# Fitting a nanobody to a Spiroplasma Asp23/Gls24 protein

A surface that mixes oily side chains, charged groups and exposed backbone asks a binder to cover the nonpolar parts without stranding the polar ones. That is the problem posed by this target, an Asp23/Gls24 family envelope stress response protein from an unclassified Spiroplasma, or possibly one domain of it. All structures here are models, so every effect on binding is a prediction rather than a measurement.

Target sequence: MKLIDVDKIAHIIKQVVSITPGVVAFAYSRENKENEDAIALEKDITPAIDVKKIEPNHYGVKIHIISSIHTNIFEVLQEVQHRVKYELEKQMEFDSNFKIDICIDDLISE

Starting nanobody: QVQLVESGGGLVQAGGSLRLSCAASGSTFSNYAMGWYRQAPGKQRELVAAIISSGKVNYADSVKGRFTLSRDNAKNTVYLQMNSLKPEDTAVYYCNVQWFDPYWGQGTQVTVSS

In silico complex, binder last:
């Protein structure tokens, strides 16, 4: 498989990220308005994900999330990055490399 | 390519204050979490504070109310204001940003004498 299926990527990301401790939700991408809270996505999380081709078989993936204020956010970031990278590369039979870029758009307390 | 340069460390008496700076270069990190870790001799590196793009901050319990983390996106710089310093705050303080990979500064020594 040489073509990137964005819907398949989004499905994999949703499955992996939804079970990662410290992640509260996927976030709607903001247009850099500092005073507005991020919008949590409930159904279609595709707006939280941006996929770009860097080189043949090499992709950058940016993911926007909301995290708990009660966790070490760097540990959450690293866990999301590692899980997503592994699962995407595994699903592509290790024929493609992914760089995972996580933006935490908001911290919330429940 | 990415470089983080810490400054502002030093020797201070208990109860005193210091302000640490971390200037980032090689990319713009306004949309990314940046923060500070510290490591005392014989201990594991621990999170001190982390700031996200909105300006919200996650603090370690041991520094809440005493430390303030802020960001100046125009200068690609984060600042850690450390007040009411205690000998237990003595450590090397490291700036960190998590991009595709973690990037660390060289560390700046903070020593709090009793």
């Amino acid at each position: 498989m040489k073509l990137i299926d964005v819907d398949k990527i989004a499905h994999i990301i949703k499955q992996v990220v939804s079970i990662t401790p410290g992640v509260v939700a996927f976030a709607y991408s903001r247009e850099n308005k500092e005073n507005e809270d991020a919008i949590a996505l409930e159904k279609d999380i595709t707006p939280a994900i941006d996929v770009k081709k860097i080189e043949p078989n090499h992709y950058g993936v940016k993911i926007h999330i909301i995290s708990s204020i009660h966790t070490n956010i760097f540990e959450v970031l690293q866990e999301v990055q590692h899980r997503v990278k592994y699962e995407l590369e595994k699903q592509m039979e290790f024929d493609s490399n992914f760089k995972i870029d996580i933006c935490i758009d908001d911290l919330i307390s429940e | 390519q990415v470089q983080l340069v810490e400054s502002g460390g030093g020797l201070v008496q208990a109860g005193g204050s210091l302000r640490l700076s971390c200037a980032a270069s090689g990319s713009t990190f306004s949309n990314y979490a940046m923060g500070w870790y510290r490591q005392a001799p014989g201990k594991q590196r621990e999170l001190v504070a982390a700031i996200i793009s909105s300006g919200k901050v996650n603090y370690a319990d041991s520094v809440k109310g005493r430390f303030t983390l802020s960001r100046d996106n125009a200068k690609n710089t984060v600042y850690l204001q450390m007040n009411s310093l205690k000998p237990e705050d003595t450590a090397v303080y490291y700036c960190n940003v998590q991009w595709f990979d973690p990037y660390w500064g060289q560390g700046t020594q903070v020593t709090v004498s009793s």

Numbering runs sequentially along each chain, without an antibody scheme. The site spans a target helix bearing I73, F74, L77, Q78 and Q81, a strand from K99 to I104, and nearby residues including D106 and L107. Each round is compared with the working design, the best so far.

## CDR3 and the flank of CDR2

Round 1 makes D101E in the binder's CDR3, where the aspartate has no stable contact with the target. Predicted affinity rises, and E101 enters the working design. The glutamate only grazes target Q81, while binder F100 stops packing against target I100 and D101. These contacts do not explain the gain.

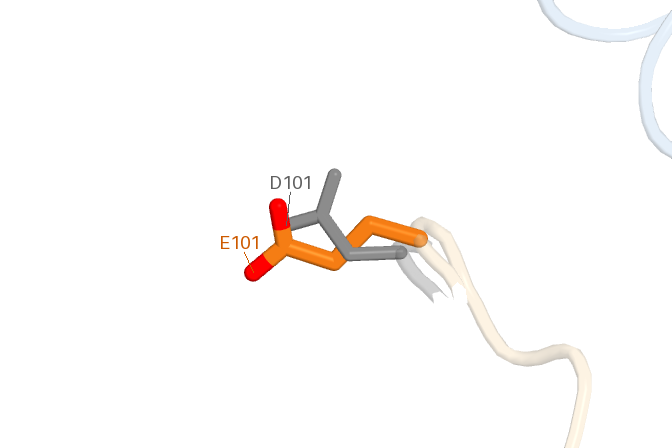
D101E, with no target residue near enough to draw; close-ups show the old side chain in gray, the new one in orange and target residues in blue. Dashes in these pictures mark polar contacts in a single prediction; a bond that most other predictions lack is treated as absent in the text.

Round 2 tries W99D, at a residue that hydrogen-bonds to target Q81 through its backbone. Predicted binding is about the same, and W99 stays. The backbone bond survives, though the new carboxylate lies near the like-charged target D101, and binder Y32 and N96 lose packing on target C103 and F74, respectively. The indole seems dispensable in this setting.

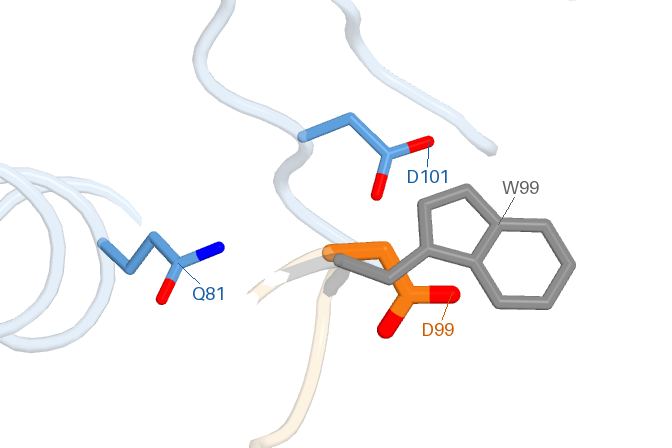
W99D with target Q81 and D101.

Round 3 brings V57F to CDR2, where the valine just brushes target I69 and L107. The predicted effect is negative. The ring makes no better contact, while binder N58 slips off target I73 and binder N96 off target F74. The added bulk may disturb the fit without covering anything useful.

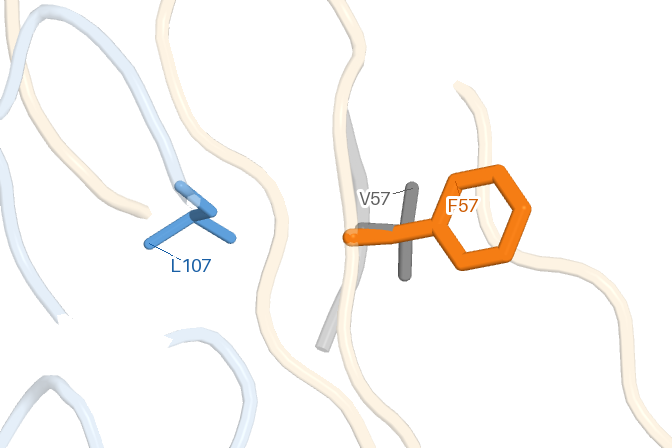
V57F beside target L107.

Round 4 tests P102I, replacing a proline in faint contact with target Q78. The modelled interaction gets stronger, and I102 is carried forward. The isoleucine also only skims Q78, but binder F100 gains a backbone hydrogen bond to target Q81 and again packs against target I100 and D101. Binder N58 loses its packing on target I73, and binder Q98 its bond to Q78. Removing proline's backbone constraint plausibly lets CDR3 settle more favorably.

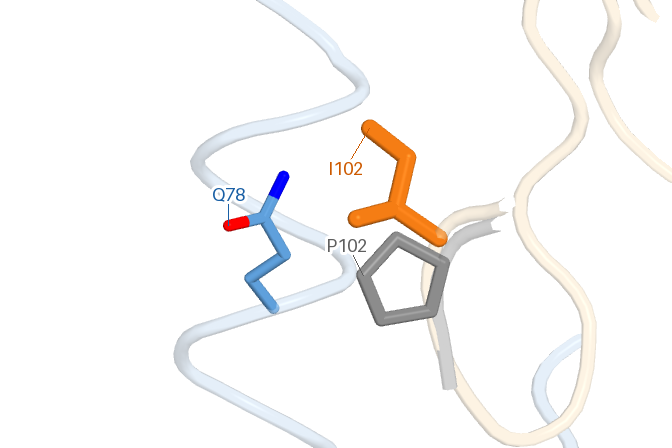
P102I beside target Q78.

Round 5 makes F100M. The phenylalanine lies against target K99, I100 and D101, with its backbone bonded to target Q81. Predicted binding is weaker, so F100 remains. Methionine retains only the K99 contact, suggesting that a flexible chain holds this part of the loop less well than a flat ring.

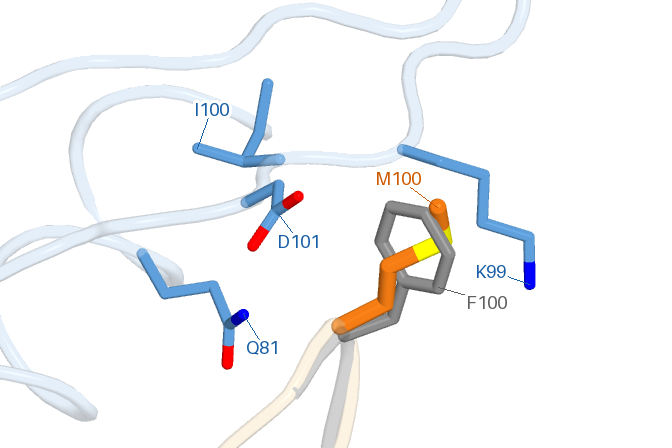
F100M with target Q81, K99, I100 and D101.

## CDR2 and CDR3 along the target strand

Round 6 introduces S53D, where the serine sits at the fringe of target I104 and D105. Predicted affinity falls. The aspartate makes only glancing contact with target K33, and binder F100 loses its backbone bond to target Q81. A negative charge may be unwelcome so near D105.

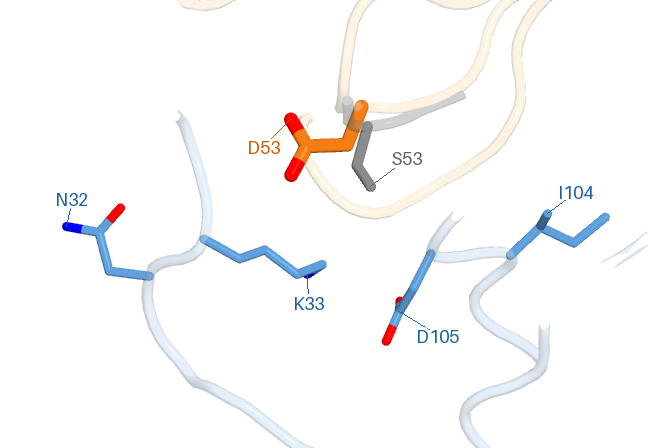
S53D with target N32, K33, I104 and D105.

Round 7 tries I52L, at an isoleucine nestled against target I104, D106 and L107. The predicted effect is strongly negative. The model cannot place the binder reliably, so there are no new contacts to interpret. Leucine has the same size but branches farther from the backbone, which suggests that shape matters here.

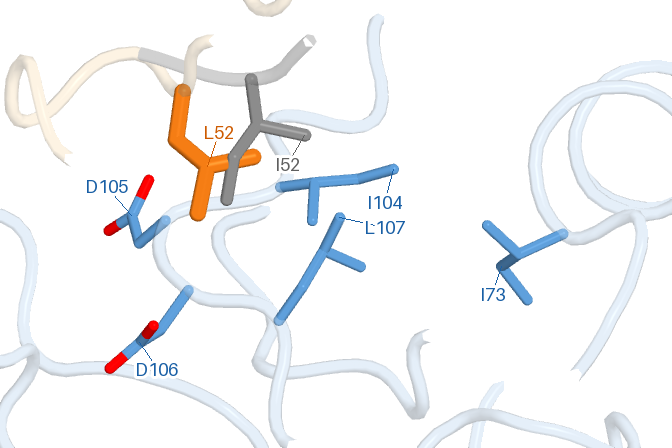
I52L with target I73, I104, D105, D106 and L107.

Round 8 tests F100W, again replacing the ring that rests on target K99, I100 and D101 and whose residue bonds to target Q81. Predicted affinity holds level, and F100 stays. Like methionine, tryptophan packs only against K99, but it preserves the backbone bond to Q81. An aromatic ring may help keep that backbone positioned.

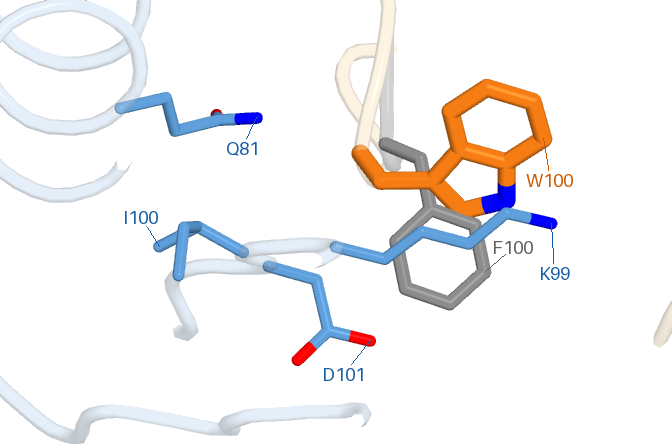
F100W with target Q81, K99, I100 and D101.

Round 9 makes I52F, at the position in contact with target I104, D106 and L107. The modelled interaction gets much weaker, and no dependable binding arrangement emerges. A rigid ring probably cannot fit the space that isoleucine fills.

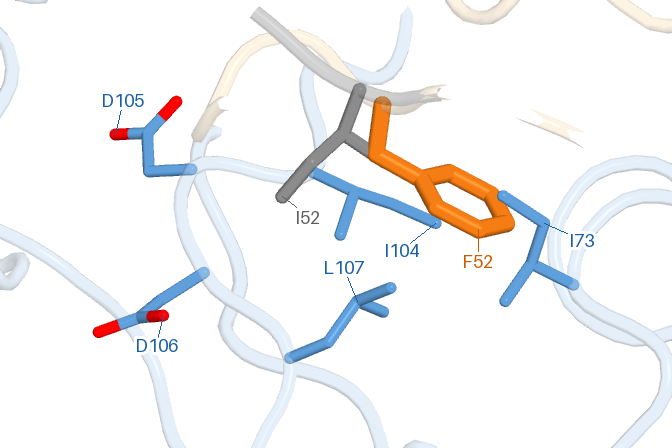
I52F laid onto the earlier design's pose, with target I73, I104, D105, D106 and L107.

Round 10 tries I52R, putting a positive charge in place of the isoleucine that meets target I104, D106 and L107. Predicted affinity falls sharply, and the binder's placement is again uncertain. Any attraction to D106 evidently fails to compensate. Together, the replacements suggest a need for isoleucine's compact, beta-branched shape.

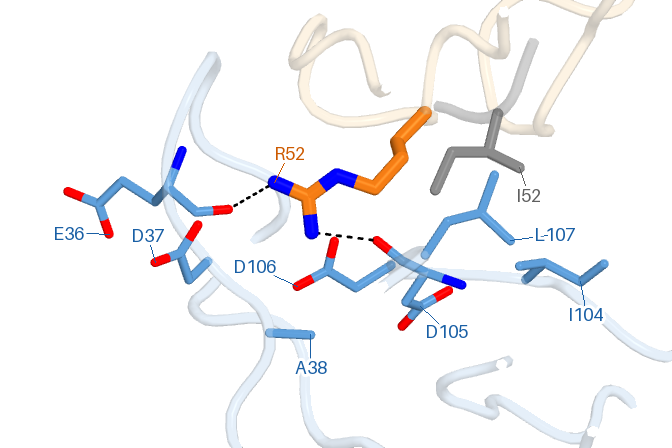
I52R with target E36, D37, A38, I104, D105, D106 and L107.

## CDR1 and CDR3 around the helix

Round 11 brings A33L to CDR1, where the alanine's methyl group rests on target F74. Predicted binding is weaker. Leucine reaches target I73, F74 and L77, binder N58 regains target I73, and binder Q98 bonds to and packs against target Q78. However, binder Y32 loses both its hydrogen bond and its packing with target D101. The larger side chain seems to buy helix contact at the expense of the strand.

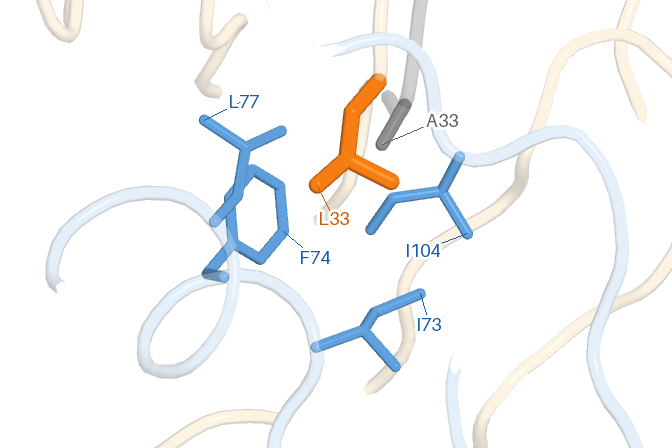
A33L with target I73, F74, L77 and I104.

Round 12 tests E101H, at the binder glutamate that grazes target Q81. The predicted effect is large and negative, with no trustworthy model of the complex. The preference for glutamate over both aspartate and histidine could reflect charge and reach together, but its sparse contacts leave the cause open.

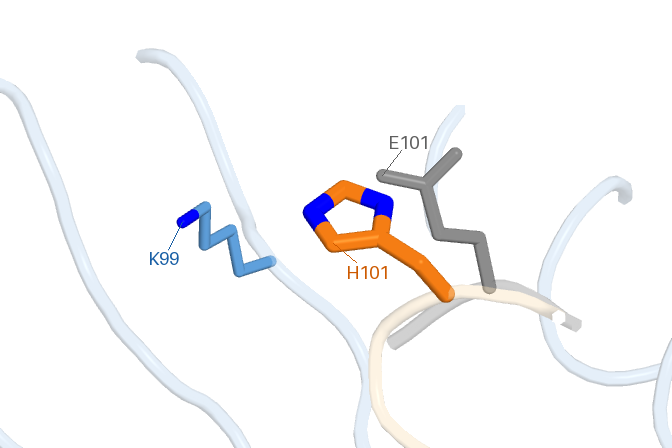
E101H laid onto the earlier design's pose, with target K99.

Round 13 makes W99E, at the tryptophan whose backbone bonds to target Q81. The modelled interaction gets weaker. That bond persists and binder Q98 regains its bond to target Q78, but binder F100 comes away from target I100 and D101. The loss of neighboring packing may be the cost. Charge alone is a doubtful explanation, since aspartate is tolerated in round 2, albeit before P102I.

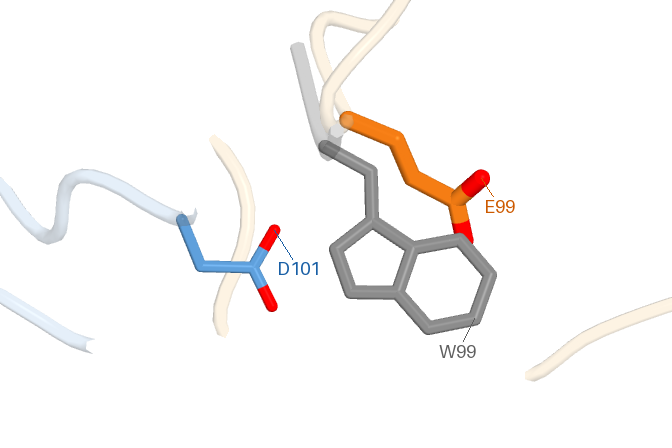
W99E beside target D101.

## The polar positions of CDR2 and CDR1

Round 14 tries S54T, where the serine lightly meets target E34, N35 and D105. Predicted binding is essentially unchanged, and S54 stays. Threonine only brushes D105, so its extra methyl group appears to find little to cover.

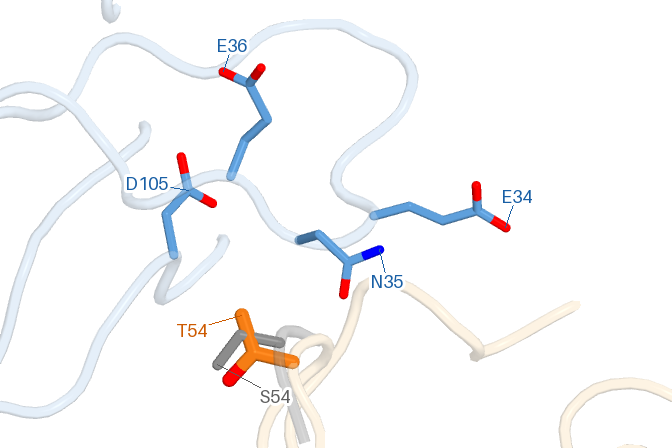
S54T with target E34, N35, E36 and D105.

Round 15 introduces N58Q, at an asparagine hydrogen-bonded to the backbone of target I69. Predicted affinity rises, and Q58 joins the working design. Glutamine bonds to the backbone of target I69, T71 and I73. Its extra methylene likely brings the amide within reach of more of the loop leading into the helix.

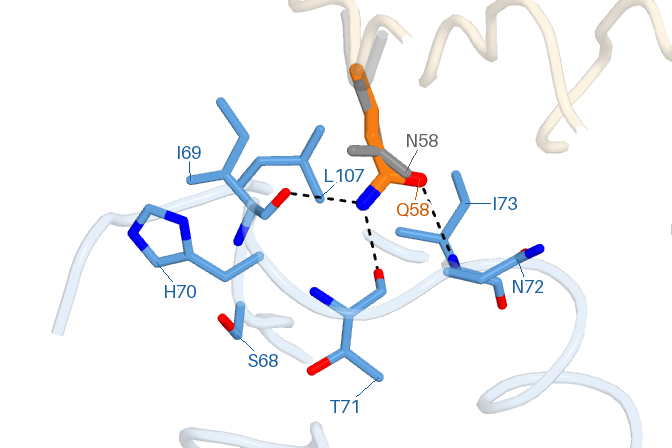
N58Q with target S68, I69, H70, T71, N72, I73 and L107.

Round 16 tests S30N, where the serine is in marginal contact with target N32. The predicted effect is neutral, and S30 stays. Asparagine forms no lasting contact, consistent with a position at the rim of the interface.

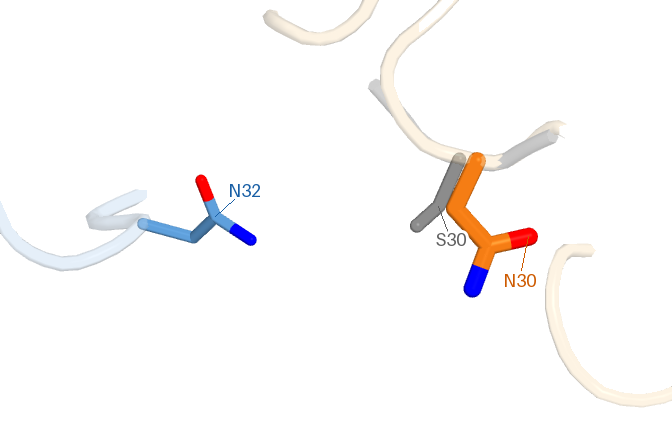
S30N beside target N32.

## The whole interface

The best design carries N58Q+D101E+P102I. Its predicted binding is much stronger than that of the starting nanobody, and its interface is modelled with confidence.

Final sequence: QVQLVESGGGLVQAGGSLRLSCAASGSTFSNYAMGWYRQAPGKQRELVAAIISSGKVQYADSVKGRFTLSRDNAKNTVYLQMNSLKPEDTAVYYCNVQWFEIYWGQGTQVTVSS

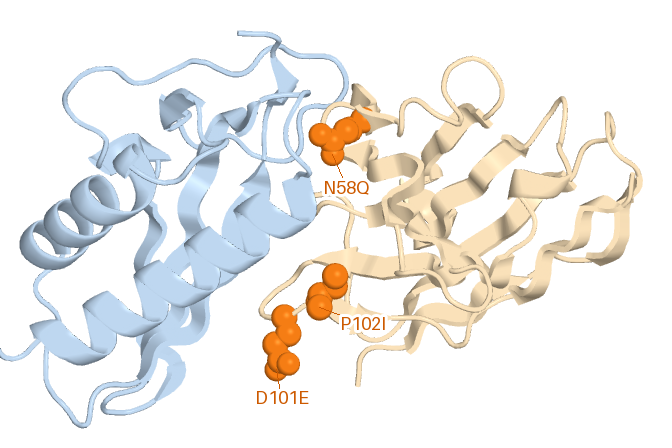
The final complex, with the target in pale blue, the binder in pale orange and the side chains that differ from the start as orange spheres.

The predictions favor a close-fitting cover for target F74, supplied by binder A33, Y37, L47, A50, N96 and Q98. Of these, only position 33 is varied, and it prefers small alanine to leucine. Binder I52 supplies the beta-branched hydrocarbon that suits target I104, D106 and L107. Around this core, binder Y32 hydrogen-bonds to target K62 and D101, and binder K56 forms a salt bridge with target D106, though neither is tested by mutation.

At binder position 58, the models favor glutamine's longer amide for reaching the target backbone. In CDR3, they favor an aromatic ring at 100, glutamate at 101 and isoleucine over proline at 102, with Q98 and the backbone of W99 and F100 bonded to target Q81.

The predictions argue against reshaping I52 or placing histidine at 101 above all, and also against extra bulk at 33 or 57, aspartate at 53, glutamate at 99 and methionine at 100. The conservative changes at binder positions 30 and 54 offer no predicted gain.